# Fitting a minibinder to the globin domain of Bacillus subtilis flavohemoprotein

The globin domain of Bacillus subtilis flavohemoprotein poses a problem of mixed chemistry. Its helices present aromatic and aliphatic side chains that a partner can shield from water, but polar and charged groups lie close by, and these are costly to bury without hydrogen-bonding partners. Here a 63-residue minibinder meets this site with three helices and a loop between the first two.

All structures and effects on binding are computed, and none of these binders has been made or assayed.

Target sequence: MLDNKTIEIIKSTVPVLQQHGETITGRFYDRMFQDHPELLNIFNQTNQKKKTQRTALANAVIAAAANIDQLGNIIPVVKQIGHKHRSIGIKPEHYPIVGKYLLIAIKDVLGDAATPDIMQAWEKAYGVIADAFIGIEK

Starting binder: SAEEFLKQFDPKFSRYVPPFPLLALAIFYINGQISEEEFEKLMDEFFDAYEKALKEMEEEANN

Backbone model:
């Protein structure tokens, strides 16, 4: 679970996420699919669809960051969902890839504001979330 | 609405299932924005759509 320092740091980034979230998620998708084209479904790649997915992901990331202090309450709910839907095929190996490119995108957009403390906080938070989802598949 | 938000995520966009739609839906529930019944319904619908999308992508790859 996250300590209070990590929570405060992540919440401090929410205003930047609100202003630049679509840029972050656009960078995330662009770089992830460049390095991992096997994750891309090329049959559904319209410009409008790309924009919609960037916006949707940005809003989800903002919601997660703004409510990161409730992660202890959120994870049990997520695990309850997973026990019901265990066979849905979430691949554990995808979570490190997603995490890597999300962190790269946050760092790129924050620029000089991406202190080691901020990047470490986001890495730790994503790790807790990813471990919960990976645990569902096992 | 939670339903409109969740529908923005296209399960056929990529071959990964990002954790964020599920996390966002859990947040809606914890914050009291949707009932337990609504939460269960939307979760079932999301996973059904994802399963359907995976089968369709597999069939398209075979054609």
């Amino acid at each position: 679970m996250l300590d209070n320092k990590t929570i405060e740091i992540i919440k401090s980034t929410v205003p930047v996420l609100q202003q630049h979230g679509e840029t972050i998620t656009g960078r995330f998708y662009d770089r992830m699919f460049q390095d991992h084209p096997e994750l891309l479904n090329i049959f559904n790649q319209t410009n409008q669809k790309k924009k919609t997915q960037r916006t949707a992901l940005a809003n989800a990331v903002i919601a997660a960051a703004a409510n990161i202090d409730q992660l202890g309450n959120i994870i049990p709910v997520v695990k309850q969902i997973g026990h019901k839907h265990r066979s849905i095929g979430i691949k554990p190996e995808h979570y490190p890839i997603v995490g890597k490119y999300l962190l790269i995108a946050i760092k790129d957009v924050l620029g000089d504001a991406a202190t080691p403390d901020i990047m470490q906080a986001w890495e730790k938070a994503y790790g807790v979330i990813a471990d919960a989802f990976i645990g569902i598949e096992k | 609405s939670a339903e409109e938000f969740l529908k923005q995520f296209d399960p056929k966009f990529s071959r990964y299932v990002p954790p964020f739609p599920l996390l966002a839906l859990a947040i809606f529930y914890i914050n009291g924005q949707i009932s337990e019944e609504e939460f269960e319904k939307l979760m079932d619908e999301f996973f059904d759509a994802y399963e359907k999308a995976l089968k369709e992508m597999e069939e398209e790859a075979n054609n």

Each variant adds script-chosen mutations to the template, meaning the best design so far, and is compared with it.

## The binder loop and the second helix

The first variant combines K12->H and P19->V. Binder K12, in the loop, makes a backbone hydrogen bond to target N41, while P19, early in helix 2, rests against target Y95, I129 and F133. Predicted affinity is essentially unchanged, and the template stays. H12 keeps the hydrogen bond, as expected of a main-chain interaction, and V19 still meets Y95 and F133. One small nonpolar residue seems able to replace another here.

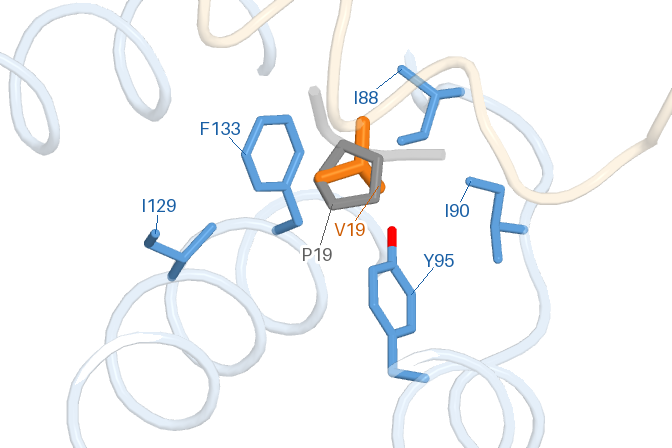
Binder P19->V beside target Y95, I129 and F133, with the old side chain in gray, the new one in orange and target residues in blue. Only one of the repeated predictions is pictured each time, with dashes for its possible hydrogen bonds; the discussion ignores those that don't recur across predictions.

The next mutations are D10->Y in the loop and Y29->W in helix 2. Binder D10 forms a salt bridge with target K49 and a backbone hydrogen bond to Q53, and binder Y29 touches target V77. Predicted binding is weaker, so neither is kept. The binder cannot be placed reliably on the target, which leaves no contacts to explain the loss.

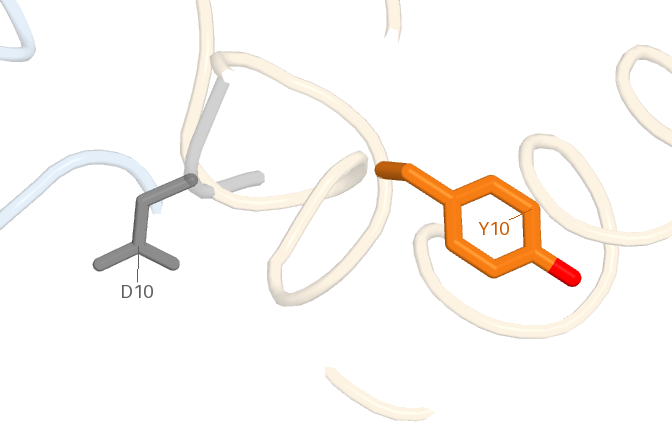
Binder D10->Y, with the old binder laid onto the new pose and no target residue near enough to draw.

Y16->F and V17->K alter adjacent loop residues. Binder Y16 lies against target M32, H94 and V98, and V17 against target I90. Predicted affinity decreases, and the template stands. Again no dependable pose emerges. Placing a charged lysine in nonpolar surroundings is a plausible cause, although the missing tyrosine hydroxyl could also matter.

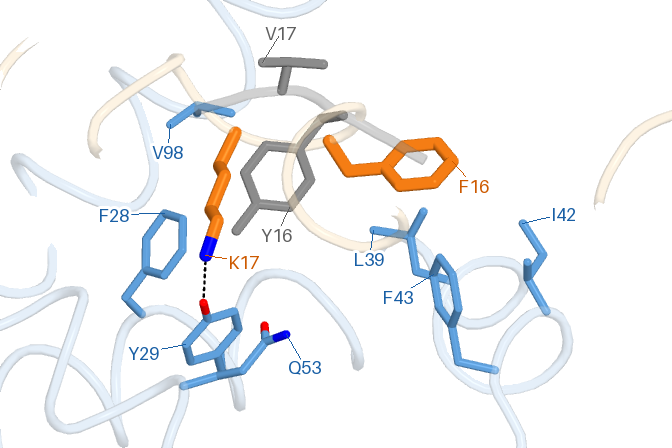
Binder Y16->F and V17->K among target F28, Y29, L39, I42, F43, Q53 and V98.

V17->T comes with P18->A. Binder V17 touches target I90, whereas P18, at the start of helix 2, has no steady partner. Predicted affinity increases, and this variant becomes the template. T17 now meets target F28, Y29 and L57, A18 grazes I88, and binder Y16 and P19 pick up I90. Threonine retains valine's branched shape and alanine frees the backbone from proline's ring, so together they may let the loop settle differently. The gain comes despite loss of the salt bridge between binder D10 and target K49.

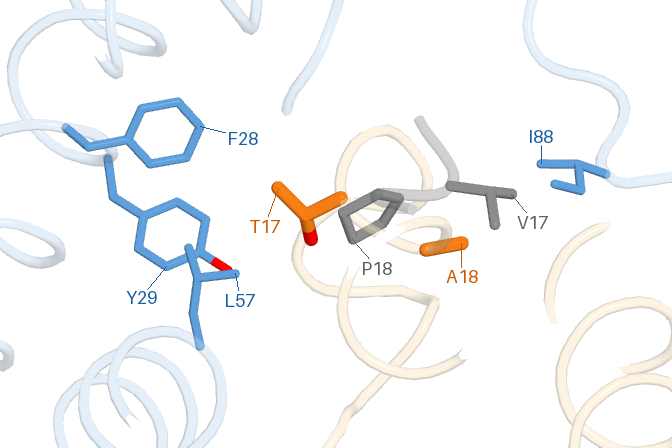
Binder V17->T and P18->A near target F28, Y29, L57 and I88, with the old binder laid onto the new pose.

## The aromatic side chains of the loop and first helix

F13->D and I30->L are tried on this template. Binder F13 sits among target Y29, F33, I42, Q45, K50 and Q53, while I30, in helix 2, contacts target N73 and V77. Predicted binding is far weaker, and both mutations are dropped. D13 hydrogen-bonds to target Q53 and the backbone of N44 but leaves the rings of Y29 and F33. L30 keeps N73 and trades V77 for I74. The aspartate is the likelier cause, since its hydrogen bonds may not repay the loss of aromatic packing and the cost of partly burying a charge.

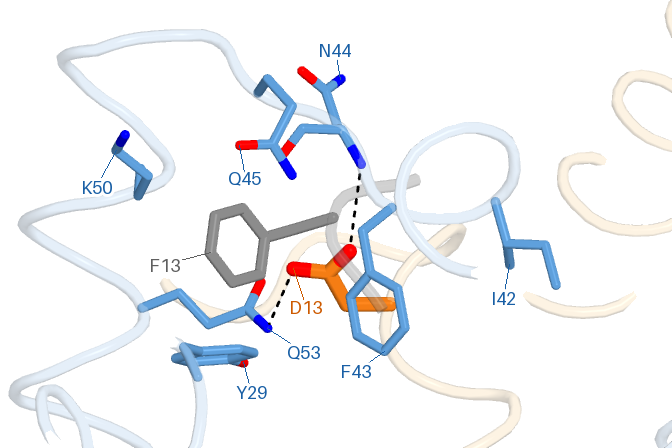
Binder F13->D with target Y29, I42, F43, N44, Q45, K50 and Q53.

Another variant carries F5->L and F9->S. Binder F5, in helix 1, covers target N59 and A60, and F9, just into the loop, covers target A56 and L57. Predicted affinity is lower, so the template is retained. L5 preserves both contacts, but S9 only brushes Q53 and A56. A small polar side chain probably leaves this nonpolar patch poorly covered.

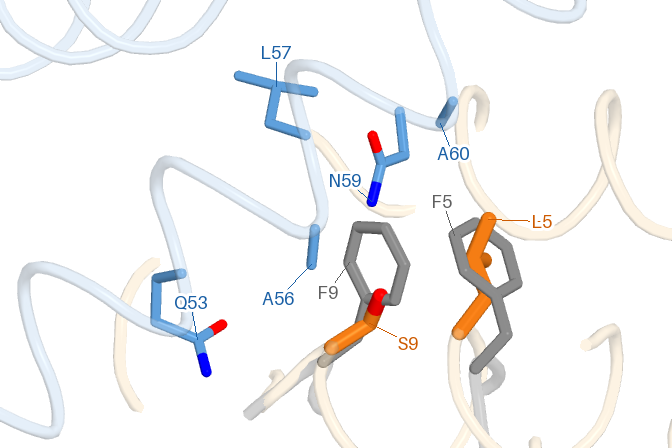
Binder F5->L and F9->S along target Q53, A56, L57, N59 and A60.

F9->L is paired with Y50->E. Binder F9 touches target A56 and L57, while Y50, in helix 3, leans on target I88 and hydrogen-bonds to its backbone. Predicted affinity decreases, and neither mutation is carried forward. L9 reaches A56 alone, and E50 merely skims I88 and G89. Both replacements of F9 lose target L57, suggesting that the ring's reach matters, though the lost Y50 interactions may contribute here.

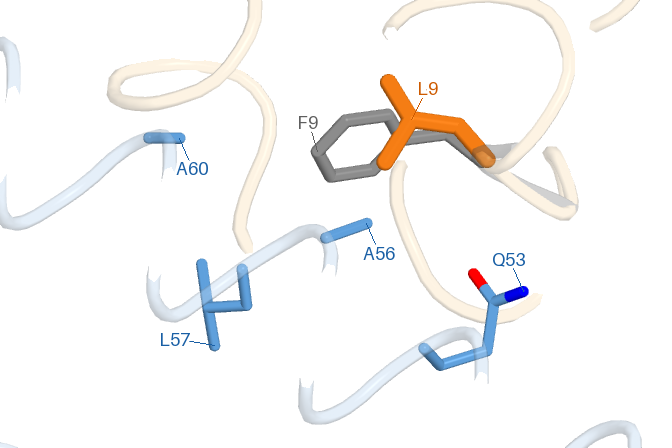
Binder F9->L facing target Q53, A56, L57 and A60.

## The faces of the second and third helices

I27->V shortens a helix 2 side chain that contacts target A63, N67 and I74, while E40->Y replaces a helix 3 glutamate paired with target K84. Predicted binding is about the same, leaving the template in place. V27 retains N67 and I74, and Y40 hydrogen-bonds to target Q80. Either the lost contacts count for little or the new ones compensate.

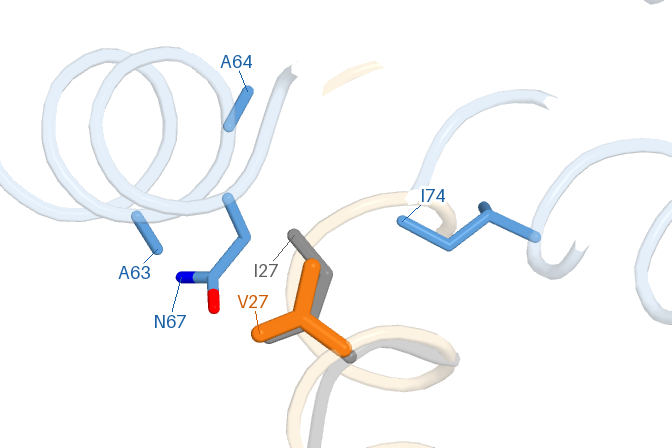
Binder I27->V next to target A63, A64, N67 and I74.

Y29->W returns, now with F47->M. Binder Y29 touches target V77, and F47, in helix 3, lies across target I81, R86, S87 and I88. Predicted affinity holds roughly level, and the template is unchanged. W29 adds target Q80 to V77, while M47 keeps I81, R86 and I88, so a flexible nonpolar chain can apparently stand in for the ring. The tolerance of tryptophan also points to D10->Y as the earlier liability, though the template and accompanying mutation differ.

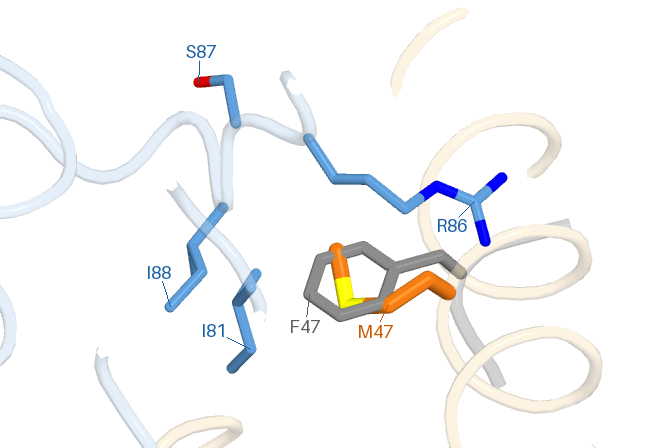
Binder F47->M against target I81, R86, S87 and I88.

N31->Q and F47->V follow. Binder N31, in helix 2, hydrogen-bonds to target N67 and Q70, and F47 covers target I81 and R86 through I88. The pair lowers predicted affinity and is set aside. Q31 bonds only to N67, and V47 touches I81, H85 and I88. Target R86 loses its contact with this position as well as its salt bridges to binder D44 and D48. Valine may be too short to support that arrangement, but the glutamine could share responsibility.

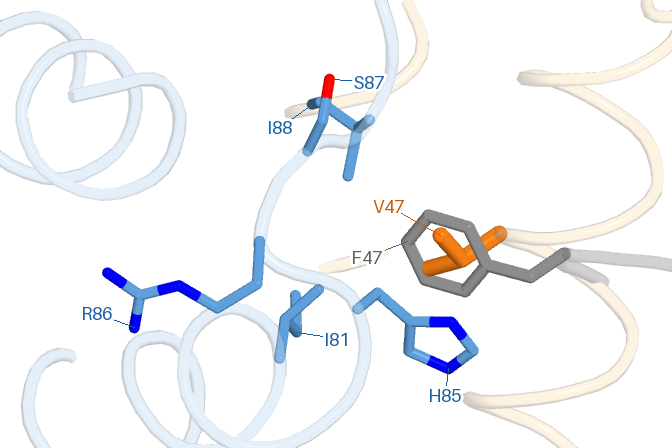
Binder F47->V with target I81, H85, R86, S87 and I88.

F13->Y accompanies F47->L. Binder F13 occupies the pocket around target Y29, F33 and Q53, and F47 the patch around target I81 and R86. There is no appreciable change in predicted affinity, and the template remains. Y13 keeps its aromatic neighbors and makes a main-chain hydrogen bond with target N41, while L47 holds I81 and R86. Leucine and methionine both preserve the R86 contact that valine loses, which may explain why they are tolerated.

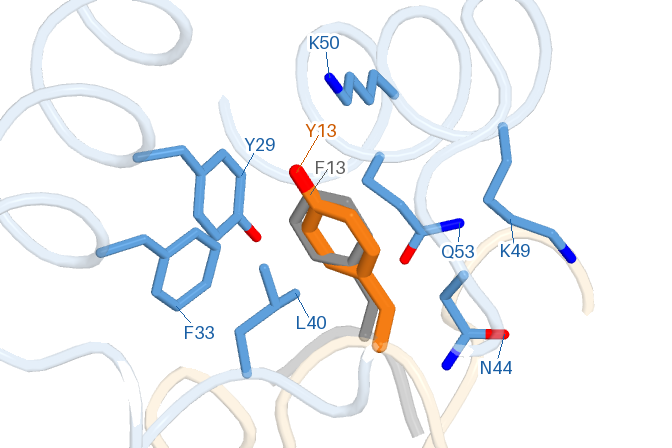
Binder F13->Y amid target Y29, F33, L40, N44, K49, K50 and Q53.

## The target's nonpolar pockets and their rims

The next variant introduces Y16->H and P19->F. In the template, binder Y16 contacts target L39, I90 and H94, and P19 contacts target I90, Y95 and F133. Predicted binding is stronger, and both mutations enter the template. H16 stays with L39 and H94, while F19 extends among target Y95, V98, Y126, I129 and F133, taking over Y126 from binder F20. The ring plausibly fills space that neither proline nor valine can, although its effect is not separated from that of the histidine.

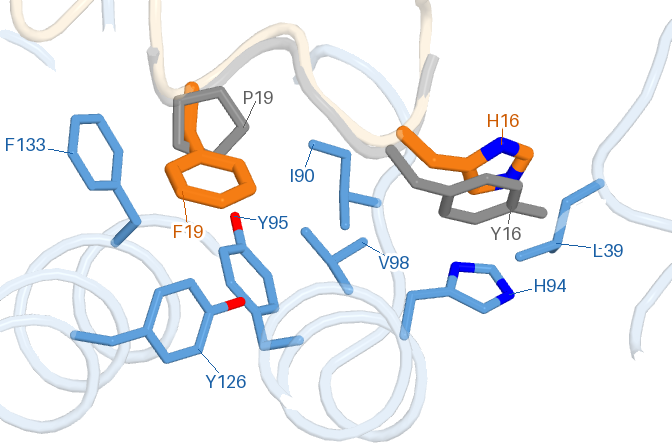
Binder P19->F and Y16->H with target L39, I90, H94, Y95, V98, Y126 and F133.

M43->L and L54->Y both fall in helix 3. Binder M43 rests on target I81 and K84, and L54 makes no lasting contact with the target. Predicted affinity is slightly higher, making this the new template. L43 has the same partners as methionine, and Y54 gains none. Leucine may lose less flexibility on binding, but the contacts do not explain this small gain.

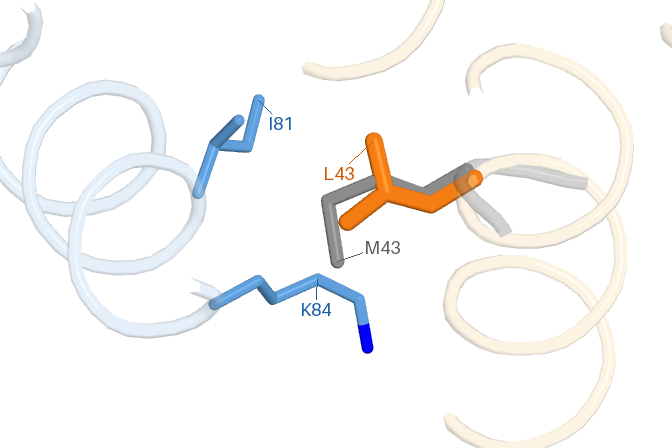
Binder M43->L beside target I81 and K84.

K12->Y is combined with F13->Y in the loop. Binder K12 only grazes target N41, whereas F13 makes a main-chain hydrogen bond with it and contacts target Y29, F33, Q45 and Q53. Predicted affinity decreases slightly, and the template is kept. Y12 makes a backbone hydrogen bond to N41, and Y13 retains the phenylalanine's contacts while adding target K49 and K50. However, binder H16 loses its hydrogen bond to the backbone of target L39. Since Y13 is tolerated in an earlier variant, the cost may come from Y12 or from the changed surroundings of the loop.

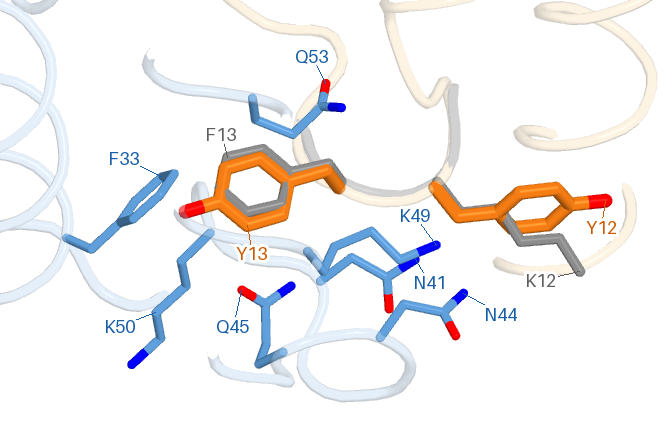
Binder F13->Y and K12->Y near target F33, N41, N44, Q45, K49, K50 and Q53.

## The interface as a whole

The best design carries V17->T, P18->A, Y16->H, P19->F, M43->L and L54->Y. Its predicted affinity is far higher than that of the starting binder, and its interface is modelled with moderate confidence.

Final binder: SAEEFLKQFDPKFSRHTAFFPLLALAIFYINGQISEEEFEKLLDEFFDAYEKAYKEMEEEANN

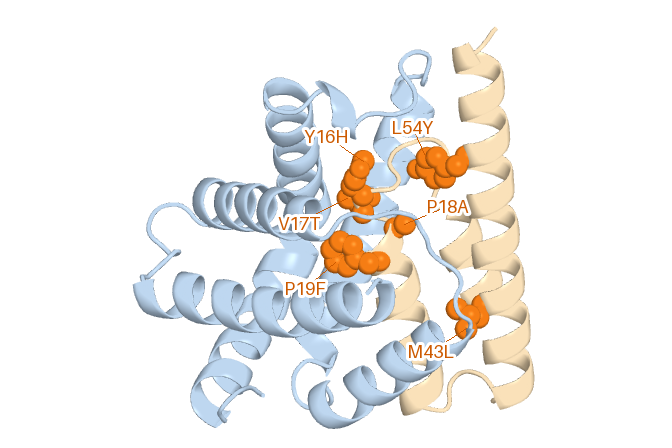
The whole final complex, with the target in pale blue, the binder in pale orange and side chains that differ from the start as orange spheres.

The predictions favor aromatic side chains over the target's nonpolar patches: binder F9 on target A56 and L57, binder F13 against target Y29 and F33, and binder F19 among target Y95, V98, Y126 and F133. Where the binder's loop enters helix 2, they favor histidine at 16, threonine at 17 and alanine at 18. Because mutations come in pairs, each single-position preference is an inference.

Along helix 3, the models favor leucine at binder position 43 and a sizable nonpolar residue at 47, whether phenylalanine, methionine or leucine, to cover target I81. Polar partners complete the rim, with binder E40, D44, D48 and E51 facing target K84 and R86, and binder N31 bonding to target N67.

The binder changes to avoid, going by the predictions, are a charge at 13 above all, a charge at 17 or 50, a smaller side chain at 9, and possibly tyrosine at 10, glutamine at 31 or valine at 47.